User: A leucine stands out among the acidic residues at this site on the target, a carrier domain-containing protein from Burkholderia. How does my 94-residue minibinder meet it?

Target sequence: MKLDQQQIETKVRTFMVDDMVKEEVRNVAPMDQLDLDSLDQTELRIFLEEEYGVSFDEGGVISPFASIHDIVAFVLSRAPVSQ

Starting binder: SKEMKEFYAKHQRRLIKAKNYFAKHYAELEAKEAKAPSEEIRRQKRELIADYKEVMEQFPKRFKKNKLKELIKIAIKKGEGGKAAALKKELKNQ

Predicted complex (target, then binder):
Amino acid sequence: MKLDQQQIETKVRTFMVDDMVKEEVRNVAPMDQLDLDSLDQTELRIFLEEEYGVSFDEGGVISPFASIHDIVAFVLSRAPVSQ
Amino acid sequence: SKEMKEFYAKHQRRLIKAKNYFAKHYAELEAKEAKAPSEEIRRQKRELIADYKEVMEQFPKRFKKNKLKELIKIAIKKGEGGKAAALKKELKNQ
């Protein structure tokens, strides 16, 4: 399966609006700064692990997500190639 | 109501998922420590515990806030503008 930037953005936006109840994210530009607290960061990490198989068990520094662009870039760089 | 039952079920699942996330990653750190103890692993364990405590402290506050958002949506759908306005005022105070 080939990951598409727009598809990832749509899934992430939908999760944040529908499951995290962050209505303000519905019309946020990908580069706009998001106000994400530690609970938000944790929920995003859980979602990304489940949806894309990315891993957050590294001991290295993973910066908190600050925008939809940050999340999409992370997924594109870290998701395992399923094929 | 049906909407509120679904809201409660969804938020309970999110809490369970958060607890499982922290348990999984803590167990992974313990396994790494068993193979090669280090101060970096001990630091990561302390940070994970601190994150867990913060998340567990924040979750009920977020649950209360999101419950208000759901009640506002229901009131608007029912045309109960006065109730929606009162709930929005309460939400702003959160």

Expert: All structures and effects here are computed predictions, with no experimental confirmation. That leucine is target Leu39, and Val55, Gln58, Phe59 and Arg62 of the binder's second helix gather around it. The binder's first helix lays Tyr21 across target Thr42, Arg45, Ile46 and Glu49, while its Arg14, Lys17 and Lys24 pair with target Glu43, Glu50 and Glu49. Each mutant is compared with the parent sequence, meaning the best binder so far.

User: What do K10F and F22W do in the first helix?

Expert: They bring a large predicted loss. Binder Phe10 rests on target Asp19, which the lysine only grazes, but Trp22 gives up the phenylalanine's contact with target Thr42. Binder His25 also loses its hydrogen bond to target Glu49. The bulkier indole may fit poorly, though neither substitution is tested alone.

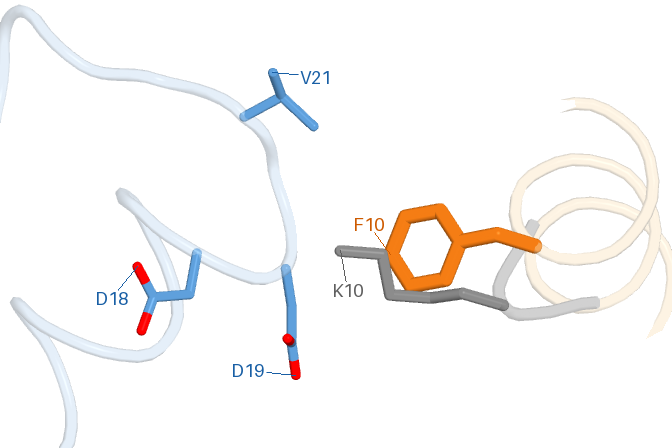
K10F near target Asp18, Asp19 and Val21, with the old side chain gray, the new one orange and target residues blue. These views use one predicted model apiece and draw its polar contacts as dashes; the text goes by what most predictions agree on, which may be fewer bonds.

User: What about K10L with R14L?

Expert: The score is essentially unchanged, so the parent sequence stays. Binder Leu14 loses the arginine's salt bridge to target Glu43 and hydrogen bond to the Asp19 backbone. Binder Leu10 settles against target Asp19 and binder Arg62 picks up Glu43, which may compensate.

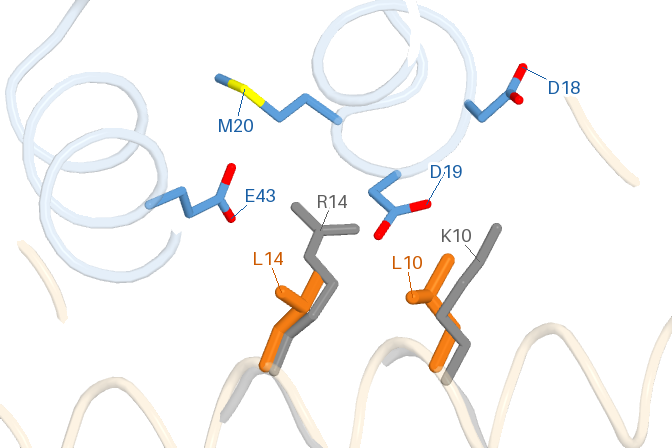
R14L and K10L beside target Asp18, Asp19, Met20 and Glu43.

User: And K17L with H25T, further along that helix?

Expert: This pair is expected to hurt badly. In the parent sequence, Lys17 lies against target Ile46 and pairs with Glu50, while His25 meets target Glu49, Phe56 and Asp57. The mutant cannot be placed reliably on the target, so blaming the removal of those contacts is only an inference.

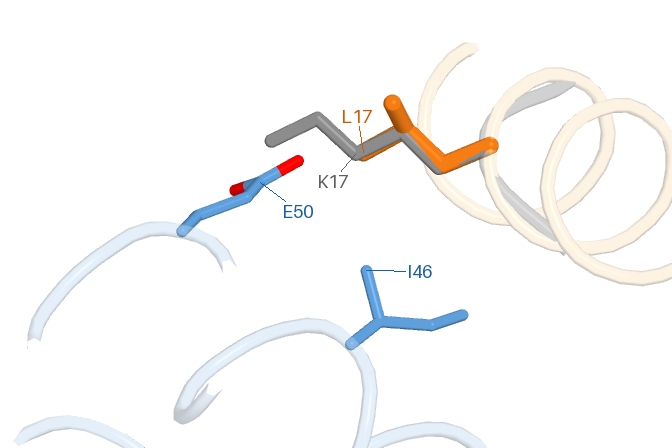
K17L laid onto the earlier design's pose, with target Ile46 and Glu50.

User: How do Y21S and R62Q fare?

Expert: They are far inferior by the score, and the binding pose is again uncertain. Serine cannot cover the target helix as binder Tyr21 does, and glutamine lacks the charge that binder Arg62 offers target Asp37 and Asp40. Either could contribute.

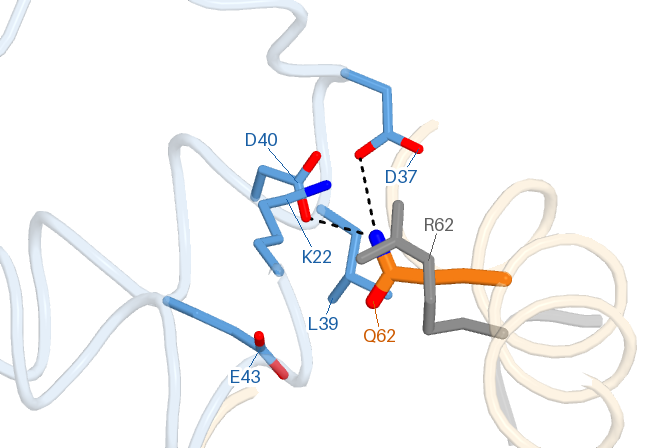
R62Q with target Lys22, Asp37, Leu39, Asp40 and Glu43.

User: What happens with K10R and Y21L?

Expert: The predicted loss is large. Binder Arg10, like the lysine, only brushes target Asp18 and Asp19. Binder Leu21 hardly reaches target Thr42, Arg45 and Ile46, and the bond from binder His25 to target Glu49 disappears. Together with the serine mutant, this suggests that the patch needs a broad ring.

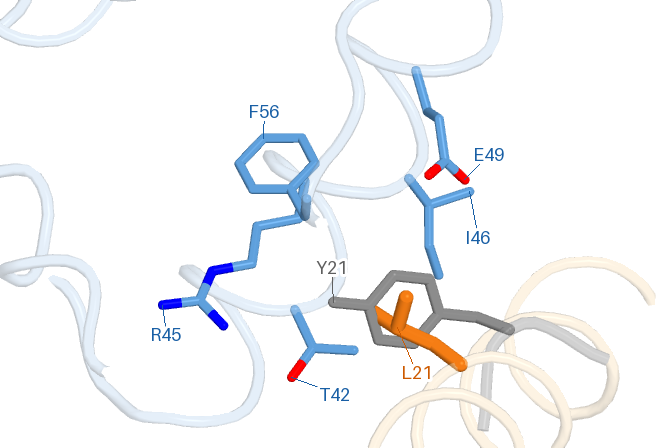
Y21L with target Thr42, Arg45, Ile46, Glu49 and Phe56.

User: What about A18L in the first helix and E54K in the second?

Expert: They are expected to help, and both enter the parent sequence. Binder Ala18 scarcely reaches target Ile46, whereas leucine nestles against Leu39, Thr42 and Ile46, plausibly filling a hydrophobic gap. Binder Lys54 trades a hydrogen bond to target Ser38 for simple contact, and its charge may suit the acidic surface. The two substitutions' shares cannot be separated.

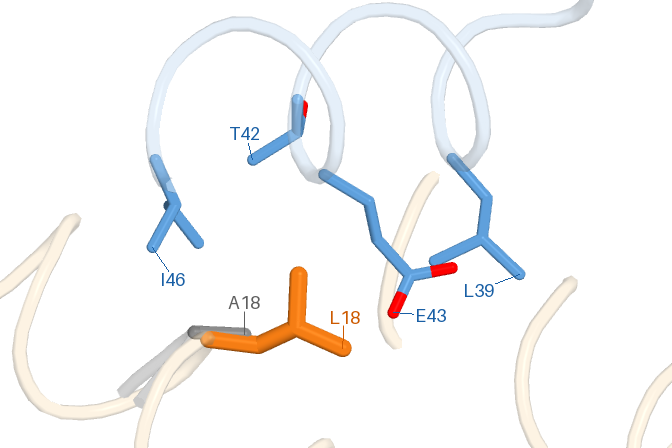
A18L among target Leu39, Thr42, Glu43 and Ile46.

User: And E40Y with Q44V, in the second helix?

Expert: No real change is predicted, and neither is kept. Binder Tyr40 only skims the target loop around Gly59, much as the glutamate does, and binder Val44 touches Gly59 just as the glutamine does. The added hydrophobic surface apparently finds little to bury.

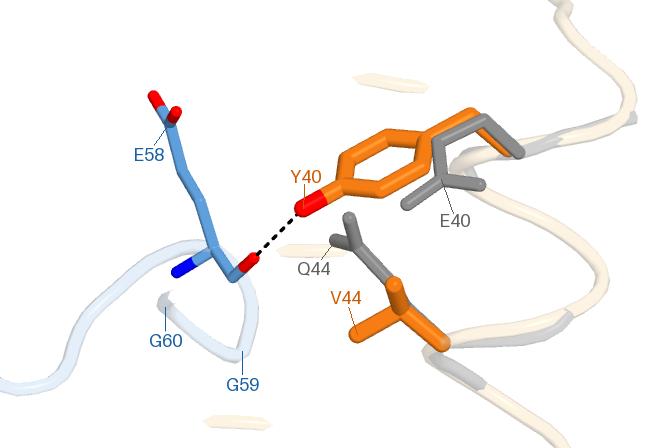
E40Y and Q44V near target Glu58, Gly59 and Gly60.

User: What comes of K10R with R62E?

Expert: The mutant is level with the parent sequence, which stays. Binder Arg10 drops the contacts that Lys10 now makes with target Asp18 and Asp19. Binder Glu62 still leans on target Leu39 but loses the salt bridges to Asp37 and Asp40. The contacts do not explain why this costs so little.

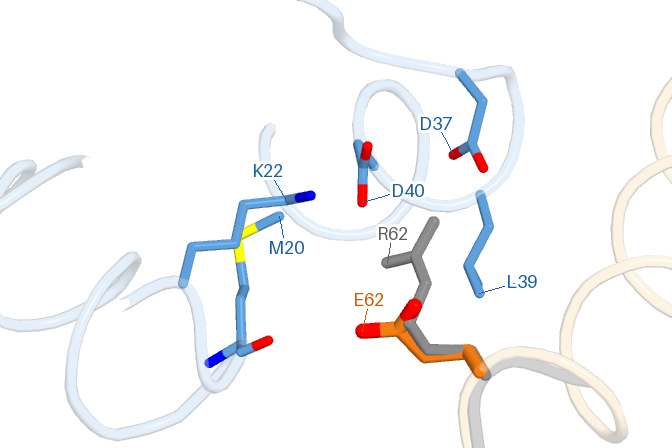
R62E with target Met20, Lys22, Asp37, Leu39 and Asp40.

User: How about R14K and K24R?

Expert: These give a predicted gain and are carried forward. Binder Lys14 keeps the links to target Glu43 and the Asp19 backbone, and adds packing and a salt bridge with Asp19. Binder Arg24 pairs with target Glu49, which Lys24 hardly reaches in the parent sequence. Charge is unchanged, so side-chain reach and shape probably matter.

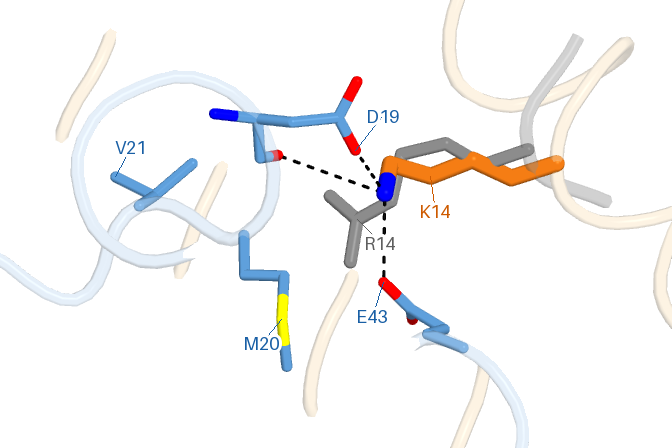
R14K beside target Asp19, Met20, Val21 and Glu43.

User: What do R24L and R62G do?

Expert: They are inferior by the score. Neither new residue holds a contact, so the binder loses salt bridges to target Glu49, Asp37 and Asp40, along with some cover over Leu39. Since glutamate is tolerated at binder position 62, the lost packing, glycine's helix-weakening tendency or the Glu49 bridge may matter more than the charge at 62.

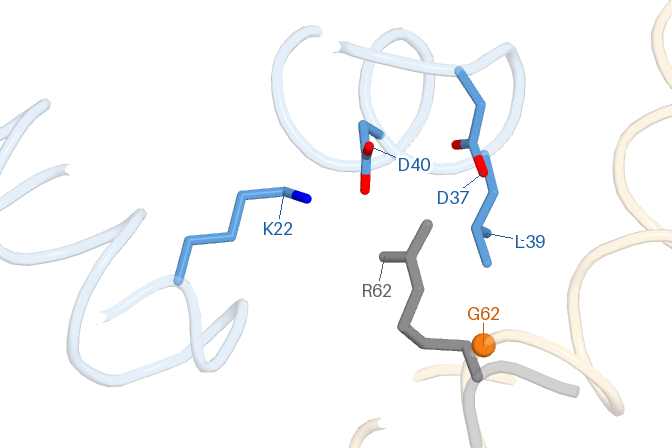
R62G with target Lys22, Asp37, Leu39 and Asp40.

User: And R62K with N66Q, in the second helix?

Expert: A loss is predicted. Binder Lys62 keeps the arginine's partners, and binder Gln66 stays on target Val21 while adding a hydrogen bond to the Met20 backbone. Binder Lys10 loses its bond to the target Asp19 backbone, but the contacts offer no clear explanation.

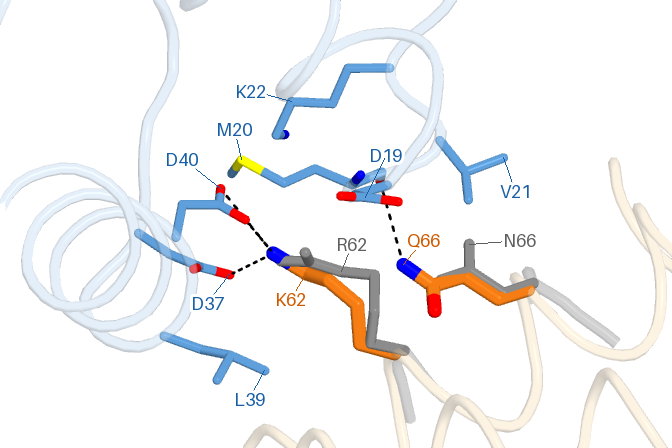
R62K and N66Q with target Asp19, Met20, Val21, Lys22, Asp37, Leu39 and Asp40.

User: How does L18F with K69R compare?

Expert: It is expected to hurt. Binder Phe18 touches target Glu43 and Ile46 as well as Leu39 and Thr42, the leucine's current partners. In the second helix, binder Arg69 loses the lysine's packing and backbone hydrogen bond at target Val21. The ring may crowd its patch, or the loosened loop contact may be responsible.

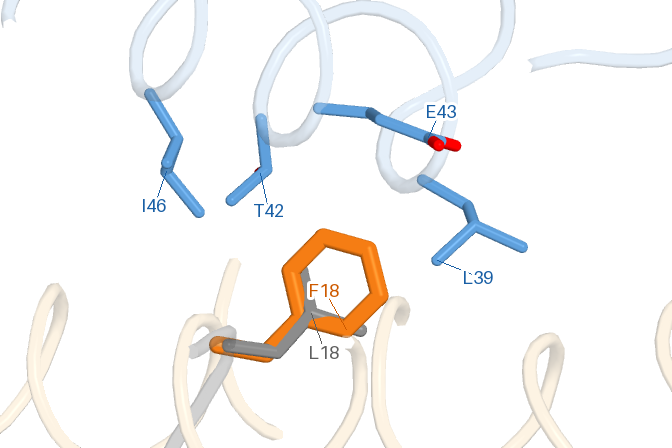
L18F among target Leu39, Thr42, Glu43 and Ile46.

User: What about K17D and R24D?

Expert: The score rates this mutant inferior. Binder Asp17 puts a negative charge beside target Glu50 in place of a salt bridge, and binder Asp24 no longer engages target Glu49. These neighboring glutamates seem to prefer long, positive partners.

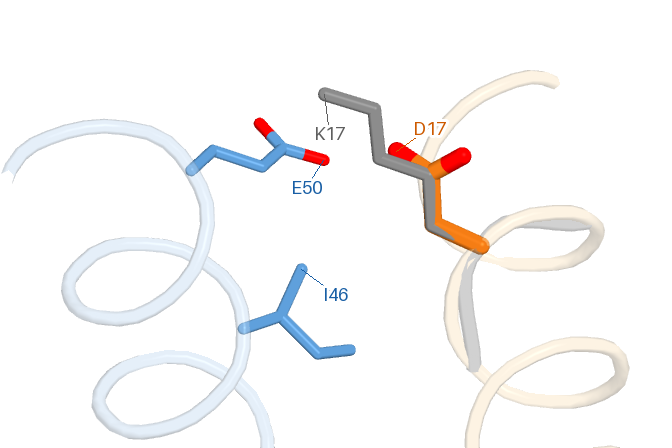
K17D near target Ile46 and Glu50.

User: And E28D with K54R?

Expert: The predicted effect is neutral, so neither is adopted. Binder Asp28, in the first helix, loses the glutamate's packing against target Asp57 and leaves the like charges close together. Binder Arg54 hydrogen-bonds to target Ser38, where lysine simply rests, with no net benefit evident.

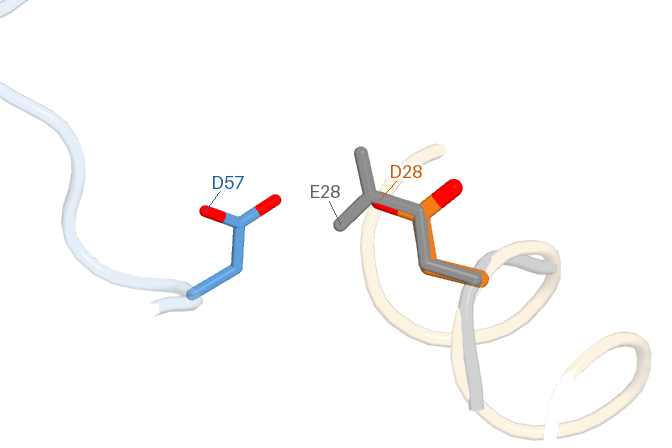
E28D beside target Asp57.

User: What happens with K14R and E90K?

Expert: The result is a predicted loss. Binder Arg14 retains the links to target Glu43 and the Asp19 backbone but lacks the lysine's packing and salt bridge with Asp19. Binder position 90, in the third helix, has no lasting target contact either way. That points toward lysine at 14, although an indirect effect of E90K remains possible.

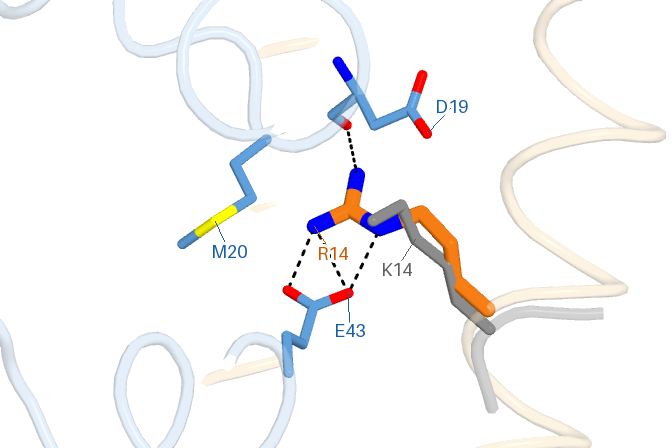
K14R with target Asp19, Met20 and Glu43.

User: How do K17D and V55I fare?

Expert: Together they are expected to hurt. Binder Ile55 touches target Ser38 and Leu39 just as valine does. Binder Asp17 still meets target Ile46 but faces Glu50 with a like charge. Both mutants carrying K17D fall behind, which makes repulsion a reasonable inference.

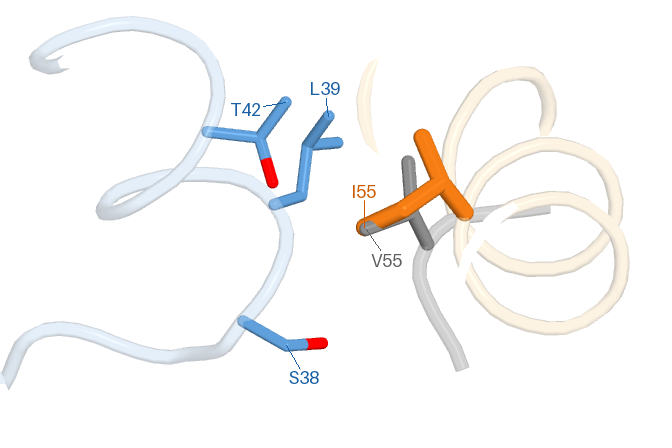
V55I near target Ser38, Leu39 and Thr42.

User: What about K10F with E28N?

Expert: They make little difference by the score and are not kept. Binder Phe10 stays against target Asp19 but loses the hydrogen bonds to the Asp18 and Asp19 backbone. Binder Asn28 replaces a like-charge approach to target Asp57 with a hydrogen bond. The effects may cancel, or both may be small.

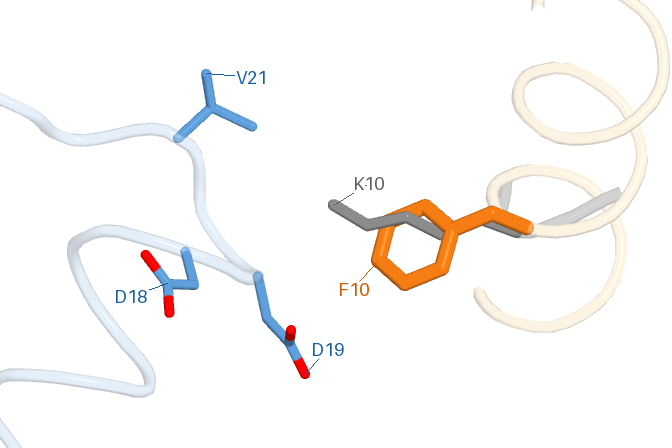
K10F beside target Asp18, Asp19 and Val21.

User: And A9K with L18I, in the first helix?

Expert: Neither gain nor loss is predicted, and the parent sequence stays. Binder position 9 makes no stable target contact with either residue. Binder Ile18 keeps target Thr42 but lets go of Leu39, so another aliphatic side chain of that size seems acceptable.

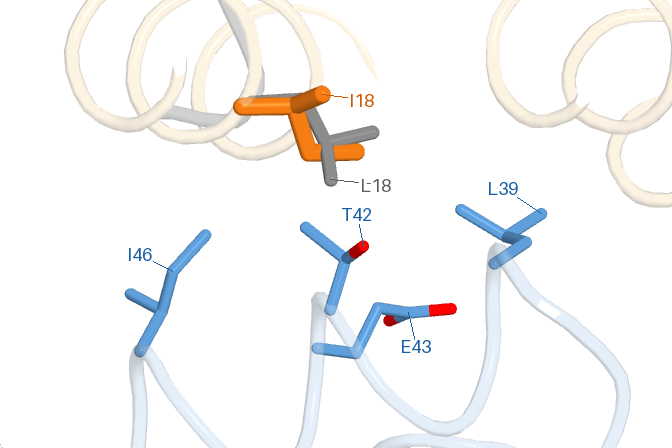
L18I among target Leu39, Thr42, Glu43 and Ile46.

User: Which design is best overall, and what does this target want?

Expert: The best carries R14K, A18L, K24R and E54K. It is far superior to the start by the score, and its interface is predicted with confidence.

Final binder: SKEMKEFYAKHQRKLIKLKNYFARHYAELEAKEAKAPSEEIRRQKRELIADYKKVMEQFPKRFKKNKLKELIKIAIKKGEGGKAAALKKELKNQ

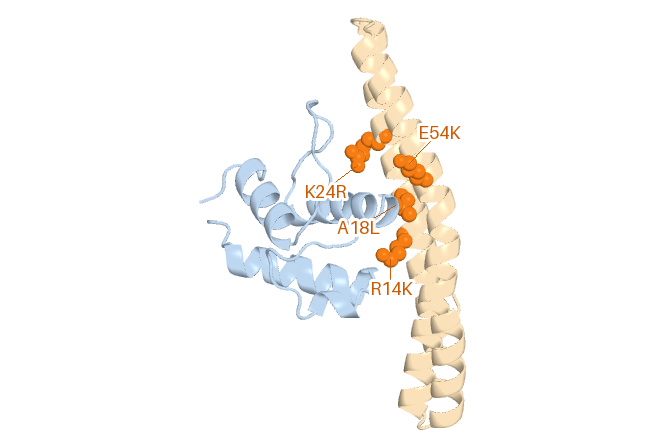
The whole final complex, with the target pale blue, the binder pale orange and side chains that differ from the start as orange spheres.

The predictions favor a packed center over target Leu39, Thr42 and Ile46. On the binder, that means a medium aliphatic residue at 18, the aromatic rings of Tyr21 and Phe22, and Val55, Gln58, Phe59 and Arg62 surrounding the target's leucine. Around that center they favor positive side chains of suitable reach: binder Lys14 between target Asp19 and Glu43, binder Lys17 at target Glu50, and binder Arg24 at target Glu49. At the edges, binder His25 rests on target Phe56 and Asp57, and binder Asn66 and Lys69 hold target Val21.

Binder positions 10, 28, 40 and 44 appear more permissive. The predictions argue against shrinking Tyr21, enlarging the ring at 22, placing acids at 17 or 24, putting glycine at 62, or assuming that lysine and arginine are interchangeable. Because the substitutions come in pairs, each single-position preference remains an inference.